# Side-chain swaps in a minibinder against a fish SGT-beta co-chaperone

A phenylalanine stood out in the binding site on small glutamine-rich tetratricopeptide repeat co-chaperone beta, from ray-finned fish (Actinopterygii). It lay in a largely helical surface, between a cluster of basic residues and a pair of glutamates, beyond which ran a hydrophobic strip. An 89-residue minibinder addressed this surface with two helices and a short tail.

Target sequence: MAVEKRLGFAIVQFLRDQTHRSALNSDEQENLEVAIQCLETTFKISSSDCHLAVSQPLREIFLNALLKNDNLTVPETSPSPEDIERAEQLKNEGNNHMKEENYRCAVECYTKAIDLDLRNAVYYCNRAAAHSKLGNYTEATGDCERAIGIDPTYSKAYGRMGFTEEEVSQSSAVTRFLSILLPRHQEHQKHRVKP

Starting binder: PSLPEQIAALQREKRAYYRQITTTMAQLTDVSDRIEDYGKSDSPEAKRMIAMLDVRFSALVKRLLALDAIARRLVGQIADLMFELYNLN

Co-folded model of the target and the binder:
Amino acid sequence: MAVEKRLGFAIVQFLRDQTHRSALNSDEQENLEVAIQCLETTFKISSSDCHLAVSQPLREIFLNALLKNDNLTVPETSPSPEDIERAEQLKNEGNNHMKEENYRCAVECYTKAIDLDLRNAVYYCNRAAAHSKLGNYTEATGDCERAIGIDPTYSKAYGRMGFTEEEVSQSSAVTRFLSILLPRHQEHQKHRVKP
Amino acid sequence: PSLPEQIAALQREKRAYYRQITTTMAQLTDVSDRIEDYGKSDSPEAKRMIAMLDVRFSALVKRLLALDAIARRLVGQIADLMFELYNLN
């Protein structure tokens, strides 16, 4: 039940993202909006379900599945020269945000670059760097895996992934430990004195 | 030293602090367990021991938080050097 509704929510989000792409004419955008409304009605998806959002776009999840399956070929569709140029501009904007320590903005820029050029390992590795600065180590490790899946010789991604994998558990270990130990200690202090 | 060498040195330093964090966590667990065991008795000796262990518990929490702050700073430094090394261009 939860899995099917989460998938439905992810499908609606994917379709909603497509309505914002410049490749659709107005009739196609309207048709897509109608399809979204039908799916929301059928699966009873509303704004109260925003907690069902997955942490990464469905397109990226699907790409990861294709890359891990040796028997599947990735579609030949290539980004247009215009899309590649815009993606590179967005990468450069993200890099400037990194230098200004605007890491959330950097993530957004790299995500838009990925939307235009889905198979560029550099964009994923750059987004991993931004996530690392935000302490989002699970997301950073995932982006490194995607970069490696796209280009297995991309040595930068392996070094970054080793670092971020270690931090997935280590960066929160003290916080998790104290969240358990301090209440136990406080309860002991409350009960110390009596028969 | 090269950027990879600097990153490797910071990684080793960070991991040394993670080992100290692990040791301090074990000490806190032991102190917490001993406080609980002594709490089963009403004797004056048990009460004195708990008072001493409460002081040690607080000191170990303070040490754990200090070690964590150092480790987090090293993580930030490593992330900065990796950014410089990997050239986001």

Every structure, and the effect of every sequence change, was computed rather than measured. In each round, a script made swaps in the best design so far, called the incumbent. Residues numbered up to 89 belong to the binder, and all those with higher numbers, including that phenylalanine, F163, belong to the target.

## 1. L64->V and Y86->L

L64, on the binder's second helix, lay against target V174, F177 and L178, while Y86 in the tail rested on K156 and R160. The prediction was that L64->V with Y86->L would severely compromise binding. No reliable complex emerged. Valine may have fallen short of the hydrophobic strip, or the tail may have needed its aromatic ring.

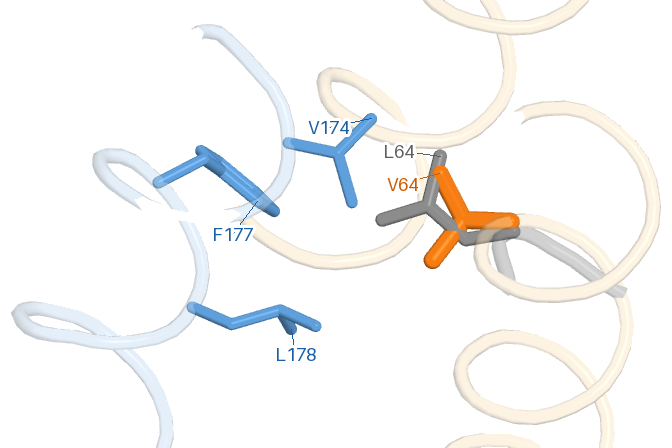
L64->V laid onto the earlier pose beside V174, F177 and L178, with the old side chain gray, the new one orange and target residues blue. The close-ups each come from a single predicted structure, whose polar contacts are dashed; the text counts only contacts that most of the models share.

## 2. R72->N and I78->W

On the second helix, R72 touched target S171 and I78 touched F163. Following R72->N and I78->W, predicted binding was sharply reduced. The binder's placement became uncertain. Asparagine lacks arginine's reach and charge, and tryptophan may have crowded F163, but the two effects could not be separated.

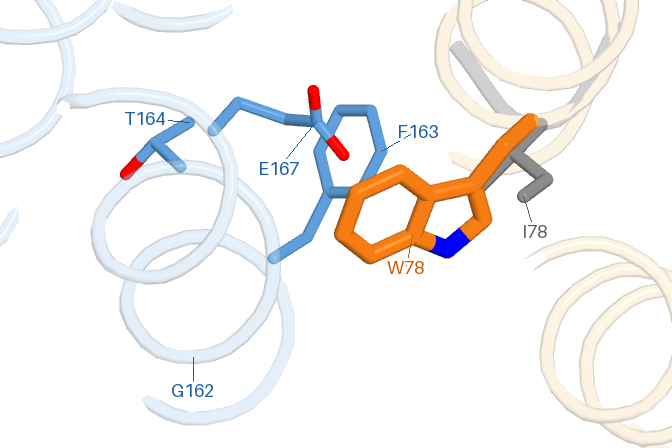
I78->W laid onto the earlier pose, near target G162, F163, T164 and E167.

## 3. F57->W and Y86->F

F57, on the second helix, nestled against target L181, L182 and H185, and Y86 leaned on K156 and R160. Grafting F57->W and Y86->F onto the incumbent greatly loosened its modelled grip. No dependable pose remained. Both positions stayed aromatic, suggesting that ring size at 57 or the hydroxyl at 86 mattered.

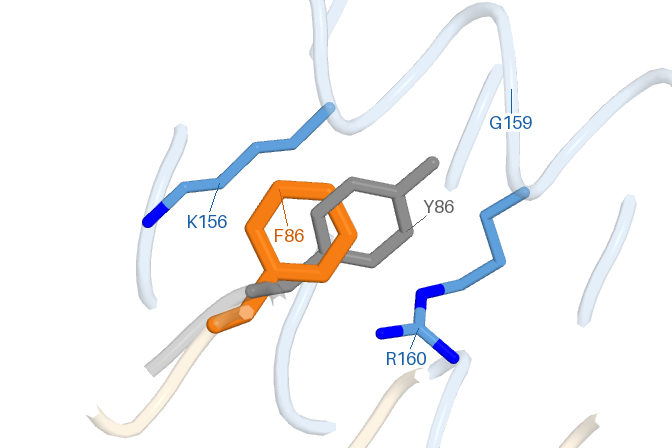
Y86->F laid onto the earlier pose, near target K156, G159 and R160.

## 4. M25->W and Y86->W

M25, on the first helix, contacted target A173, V174 and F177, and Y86 contacted K156 and R160. Computed binding after M25->W and Y86->W was far weaker. The complex was poorly defined. A rigid indole may have been too bulky for the space of a flexible methionine, or for the tail's site.

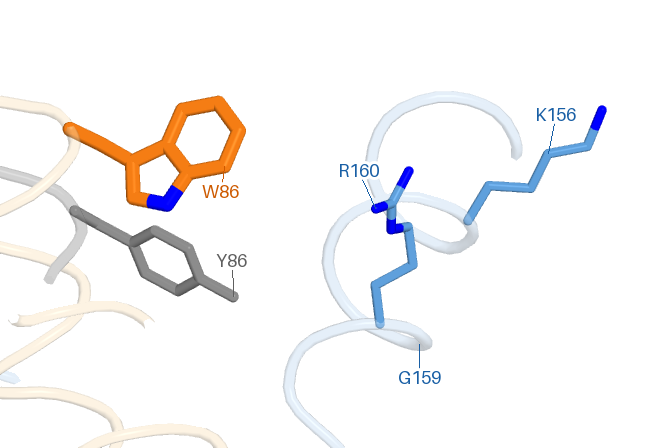
Y86->W with target K156, G159 and R160.

## 5. Y18->F and S32->G

In the first helix, Y18 hydrogen-bonded to target E167 and lay against it and Q170, whereas S32 only grazed L181 and R184. The Y18->F, S32->G variant looked like a much worse binder than the incumbent in the prediction. It could not be placed reliably. Phenylalanine lacks the hydroxyl that can bond to E167, and glycine may also have destabilized the helix.

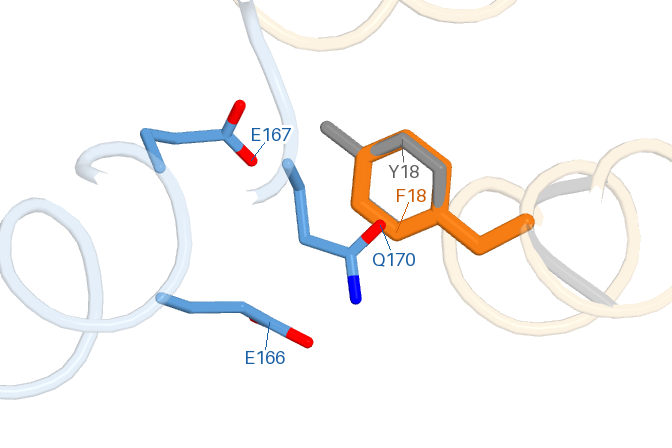
Y18->F laid onto the earlier pose, near target E166, E167 and Q170.

## 6. D80->M

D80, late in the second helix, formed a salt bridge with target K133. With D80->M, the binder was expected to bind far less tightly. No trustworthy pose was found. Because this swap came alone, it implicated position 80 directly, probably because neutral methionine could not pair with the lysine's charge.

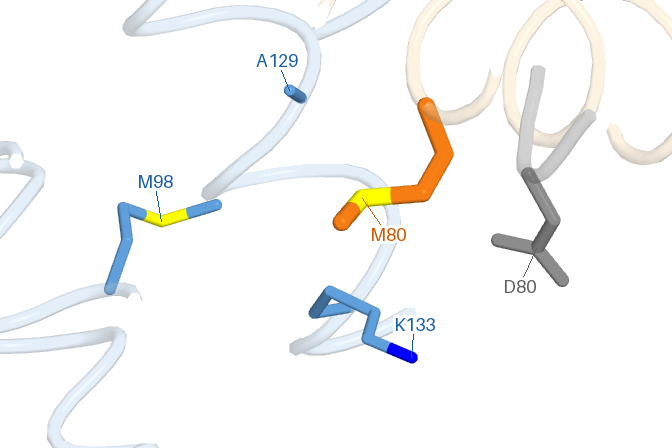
D80->M with target M98, A129 and K133.

## 7. F57->N

The ring of F57 covered target L181, L182 and H185. The model indicated that F57->N would badly compromise binding. The arrangement of the chains became uncertain. A small polar amide was presumably a poor partner for the leucines. Taken with round 3, this suggested a site suited to a hydrophobic group of about phenylalanine's size.

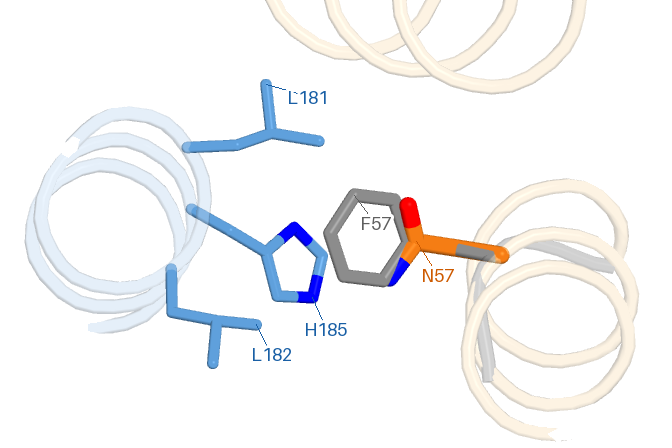
F57->N laid onto the earlier pose, near target L181, L182 and H185.

## 8. Y18->F and L88->Y

Y18 supplied a hydrogen bond to target E167, and L88 in the tail sat against N95, M98 and N126. Following Y18->F and L88->Y, modelled binding fell steeply. No credible complex resulted. The missing hydroxyl at 18 was a suspect shared with round 5, although tyrosine may also have overfilled the space at 88.

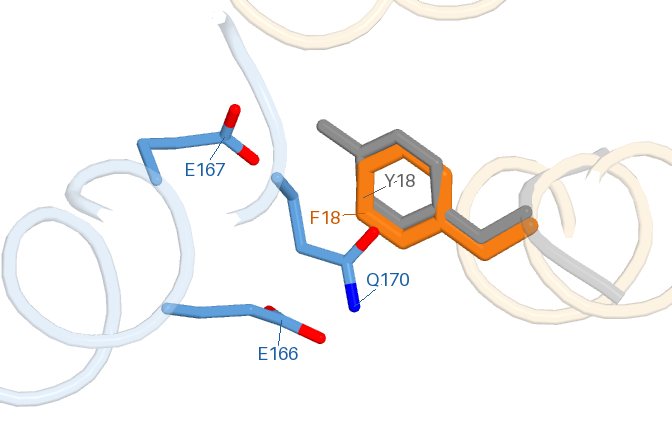
Y18->F laid onto the earlier pose, beside target E166, E167 and Q170.

## 9. I21->Q and M25->L

On the first helix, I21 brushed target V174, and M25 met A173, V174 and F177. Grafting I21->Q and M25->L onto the incumbent loosened its predicted grip, though less drastically than the earlier swaps. The pose was still unreliable. Glutamine may have brought unwelcome polarity to the strip, or branched leucine may have fitted less well than methionine.

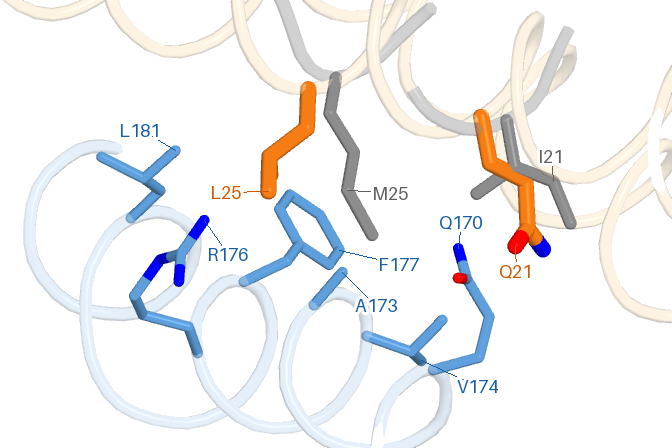
I21->Q and M25->L with target Q170, A173, V174, R176, F177 and L181.

## 10. D80->W and N87->Y

D80 was paired with target K133, and N87 in the tail made only glancing contact with K156. Predicted binding after D80->W and N87->Y was greatly reduced. The binder had no well-defined position. As in round 6, removing the carboxylate could have been enough, leaving the effect of tyrosine at 87 unknown.

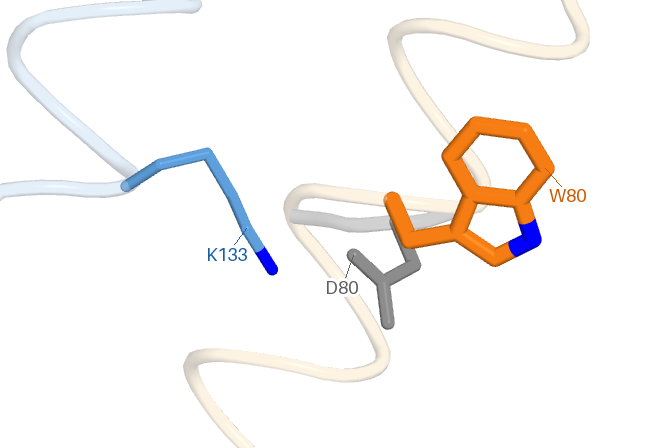
D80->W laid onto the earlier pose, near target K133.

## 11. F83->D

F83, at the end of the second helix, rested on target M98. The F83->D variant looked like a better binder than the incumbent in the prediction, and replaced it. D83 gave up the M98 contact and formed salt bridges with K133 and R160. Complementing this basic cluster was apparently worth more than the ring's hydrophobic contact.

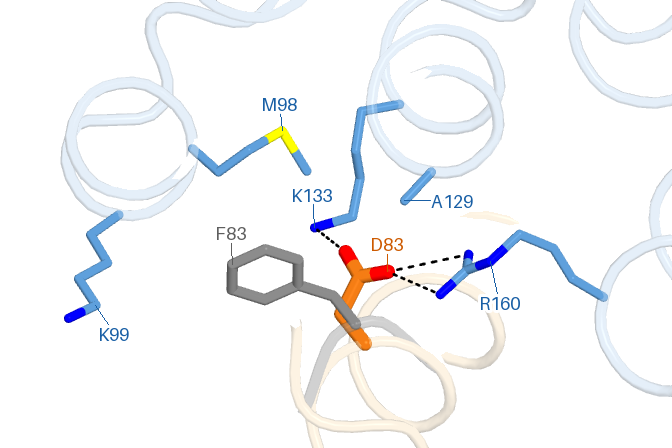
F83->D with target M98, K99, A129, K133 and R160.

## 12. I35->T and D68->Y

I35 on the first helix touched target H188, and D68 on the second touched V174. With I35->T and D68->Y, the binder was expected to bind much less tightly. T35 met H185 instead, while Y68 kept V174 and hydrogen-bonded to S171. Elsewhere, L64 lost V174, L65 lost L178 and R72 lost S171. The bulky tyrosine may have levered the second helix away, though threonine could have contributed.

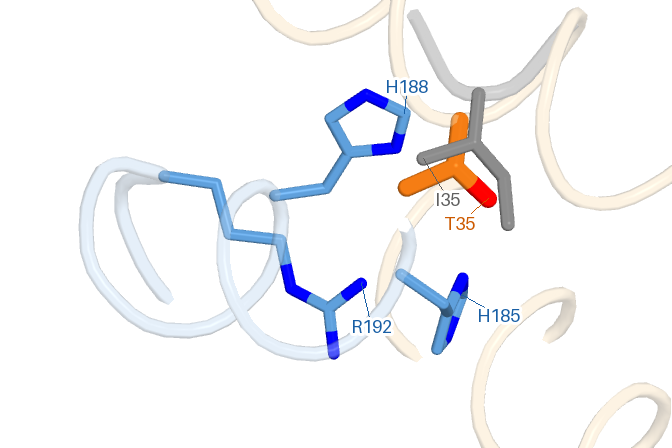
I35->T with target H185, H188 and R192.

## 13. K14->A

K14, on the first helix, formed salt bridges with target E166 and E167. According to the prediction, K14->A would seriously compromise binding. No reliable pose survived this lone swap. Alanine favors helices, so the likelier cause was the loss of a long, positive side chain opposite the glutamate pair.

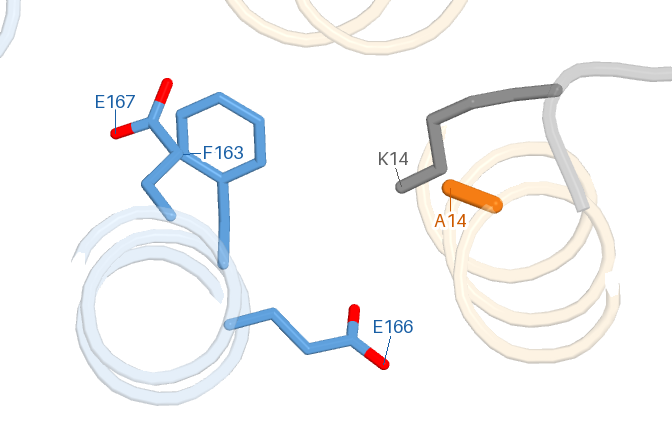
K14->A with target F163, E166 and E167.

## 14. I21->L and Y86->S

I21 lay at the fringe of target V174, while Y86 now rested on K156 and made a backbone hydrogen bond with it. Following I21->L and Y86->S, computed binding was much reduced. The complex was left unresolved. Serine may have offered the lysine too little surface. Every replacement of Y86 had fared badly, but always alongside another swap.

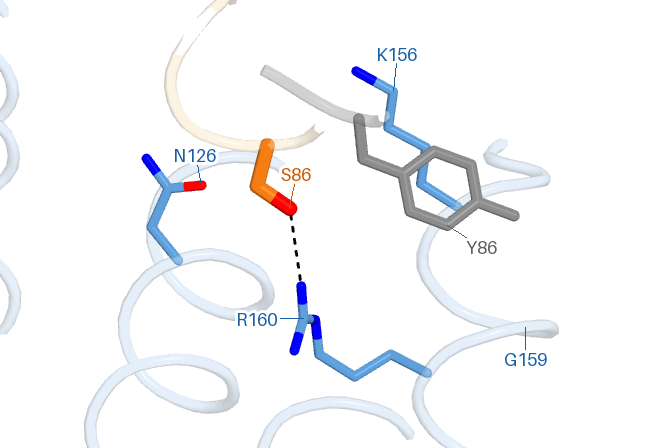
Y86->S with target N126, K156, G159 and R160.

## 15. Y18->A and L65->N

Y18 bonded to target E167 and touched Q170, and L65 on the second helix contacted L178. Grafting Y18->A and L65->N onto the incumbent greatly weakened its predicted hold. No dependable placement was obtained. Alanine removed both ring and hydroxyl, and asparagine put a polar group against a leucine, so either could have been responsible.

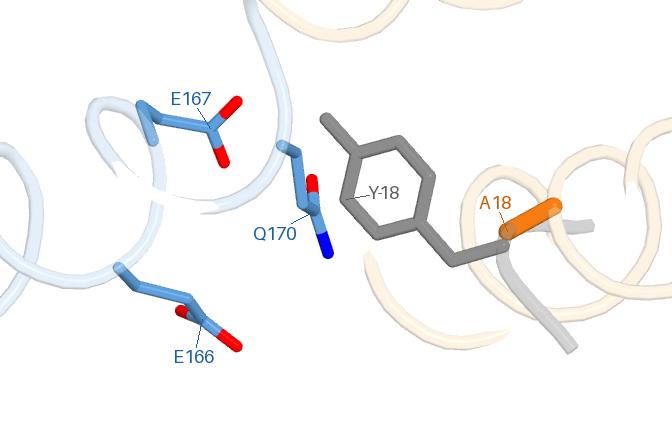
Y18->A with target E166, E167 and Q170.

## 16. M82->L and N87->P

M82 on the second helix lay against target F163, and N87 made a backbone hydrogen bond with K156. Predicted binding after M82->L and N87->P was improved, and both swaps were carried forward. L82 and P87 preserved those interactions. L88 gained contact with N95, while R72 lost S171 and Y86 lost its backbone bond to K156. These contacts did not clearly explain the gain. Proline may have stiffened the tail, or leucine may have suited F163 better.

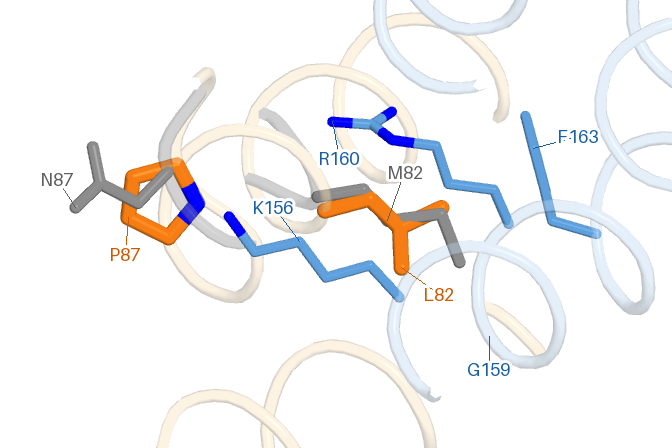
M82->L and N87->P with target K156, G159, R160 and F163.

## 17. E36->L

E36, on the first helix, formed a salt bridge with target R184 and touched H188. The E36->L variant looked like neither a better nor a worse binder in the prediction, so the incumbent stayed. L36 kept H188 but lost the bridge, and distant N89 gained a hydrogen bond to Y154. The bridge may have been dispensable because binder D33 also paired with R184.

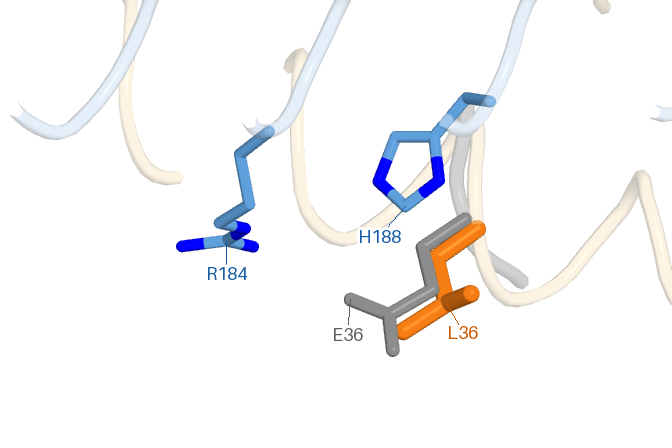
E36->L with target R184 and H188.

## 18. A79->I and N89->D

A79 on the second helix touched target F163, and the terminal N89 skimmed K91, N95, V122, N126 and K156. With A79->I and N89->D, the binder was expected to bind more tightly, and both swaps were kept. I79 retained F163 and reached S132, K133 and Y137, plausibly filling space that alanine had left empty. D89 remained peripheral, also brushing Y154, though its charge may have suited the nearby lysines. Neither swap was tested alone.

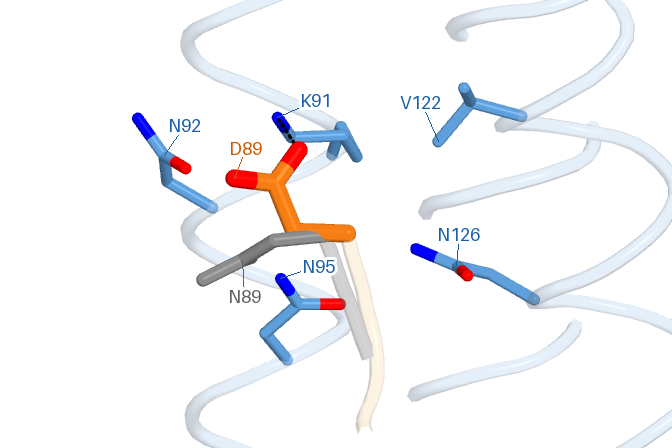
N89->D with target K91, N92, N95, V122 and N126.

## The resulting design

The best design carried A79->I, M82->L, F83->D, N87->P and N89->D. It was predicted to bind far better than the starting binder, with a confidently modelled interface.

Final binder: PSLPEQIAALQREKRAYYRQITTTMAQLTDVSDRIEDYGKSDSPEAKRMIAMLDVRFSALVKRLLALDAIARRLVGQIIDLLDELYPLD

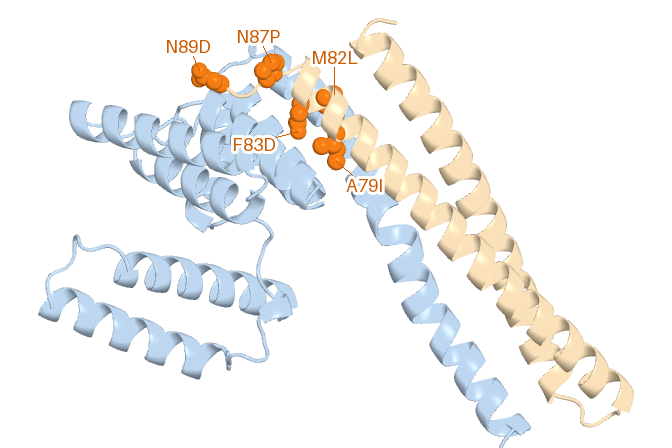
The final complex, with the target pale blue, the binder pale orange and side chains that differ from the start as orange spheres.

## What the predictions favored

The predictions favored charge matching at two sites: aspartates at binder positions 80 and 83 against the target's K133 and R160 cluster, and lysine at 14 against E166 and E167. Single swaps supported each of these positions, whereas the charge at 36 appeared optional.

The target's hydrophobic strip, from V174 to L182, was best served by binder M25, F57, L64 and L65, with the most direct evidence for F57. Target F163 was surrounded by aliphatic side chains from V75, I78, I79 and L82. Tyrosines at 18 and 86, and a tail with P87, L88 and D89, were also favored, though only paired swaps tested them.

The changes to avoid were neutralizing positions 14 or 80 and placing a small polar residue at 57. Less certainly, the predictions also disfavored removing the hydroxyl at 18 and putting bulkier aromatics at contacts that were already filled.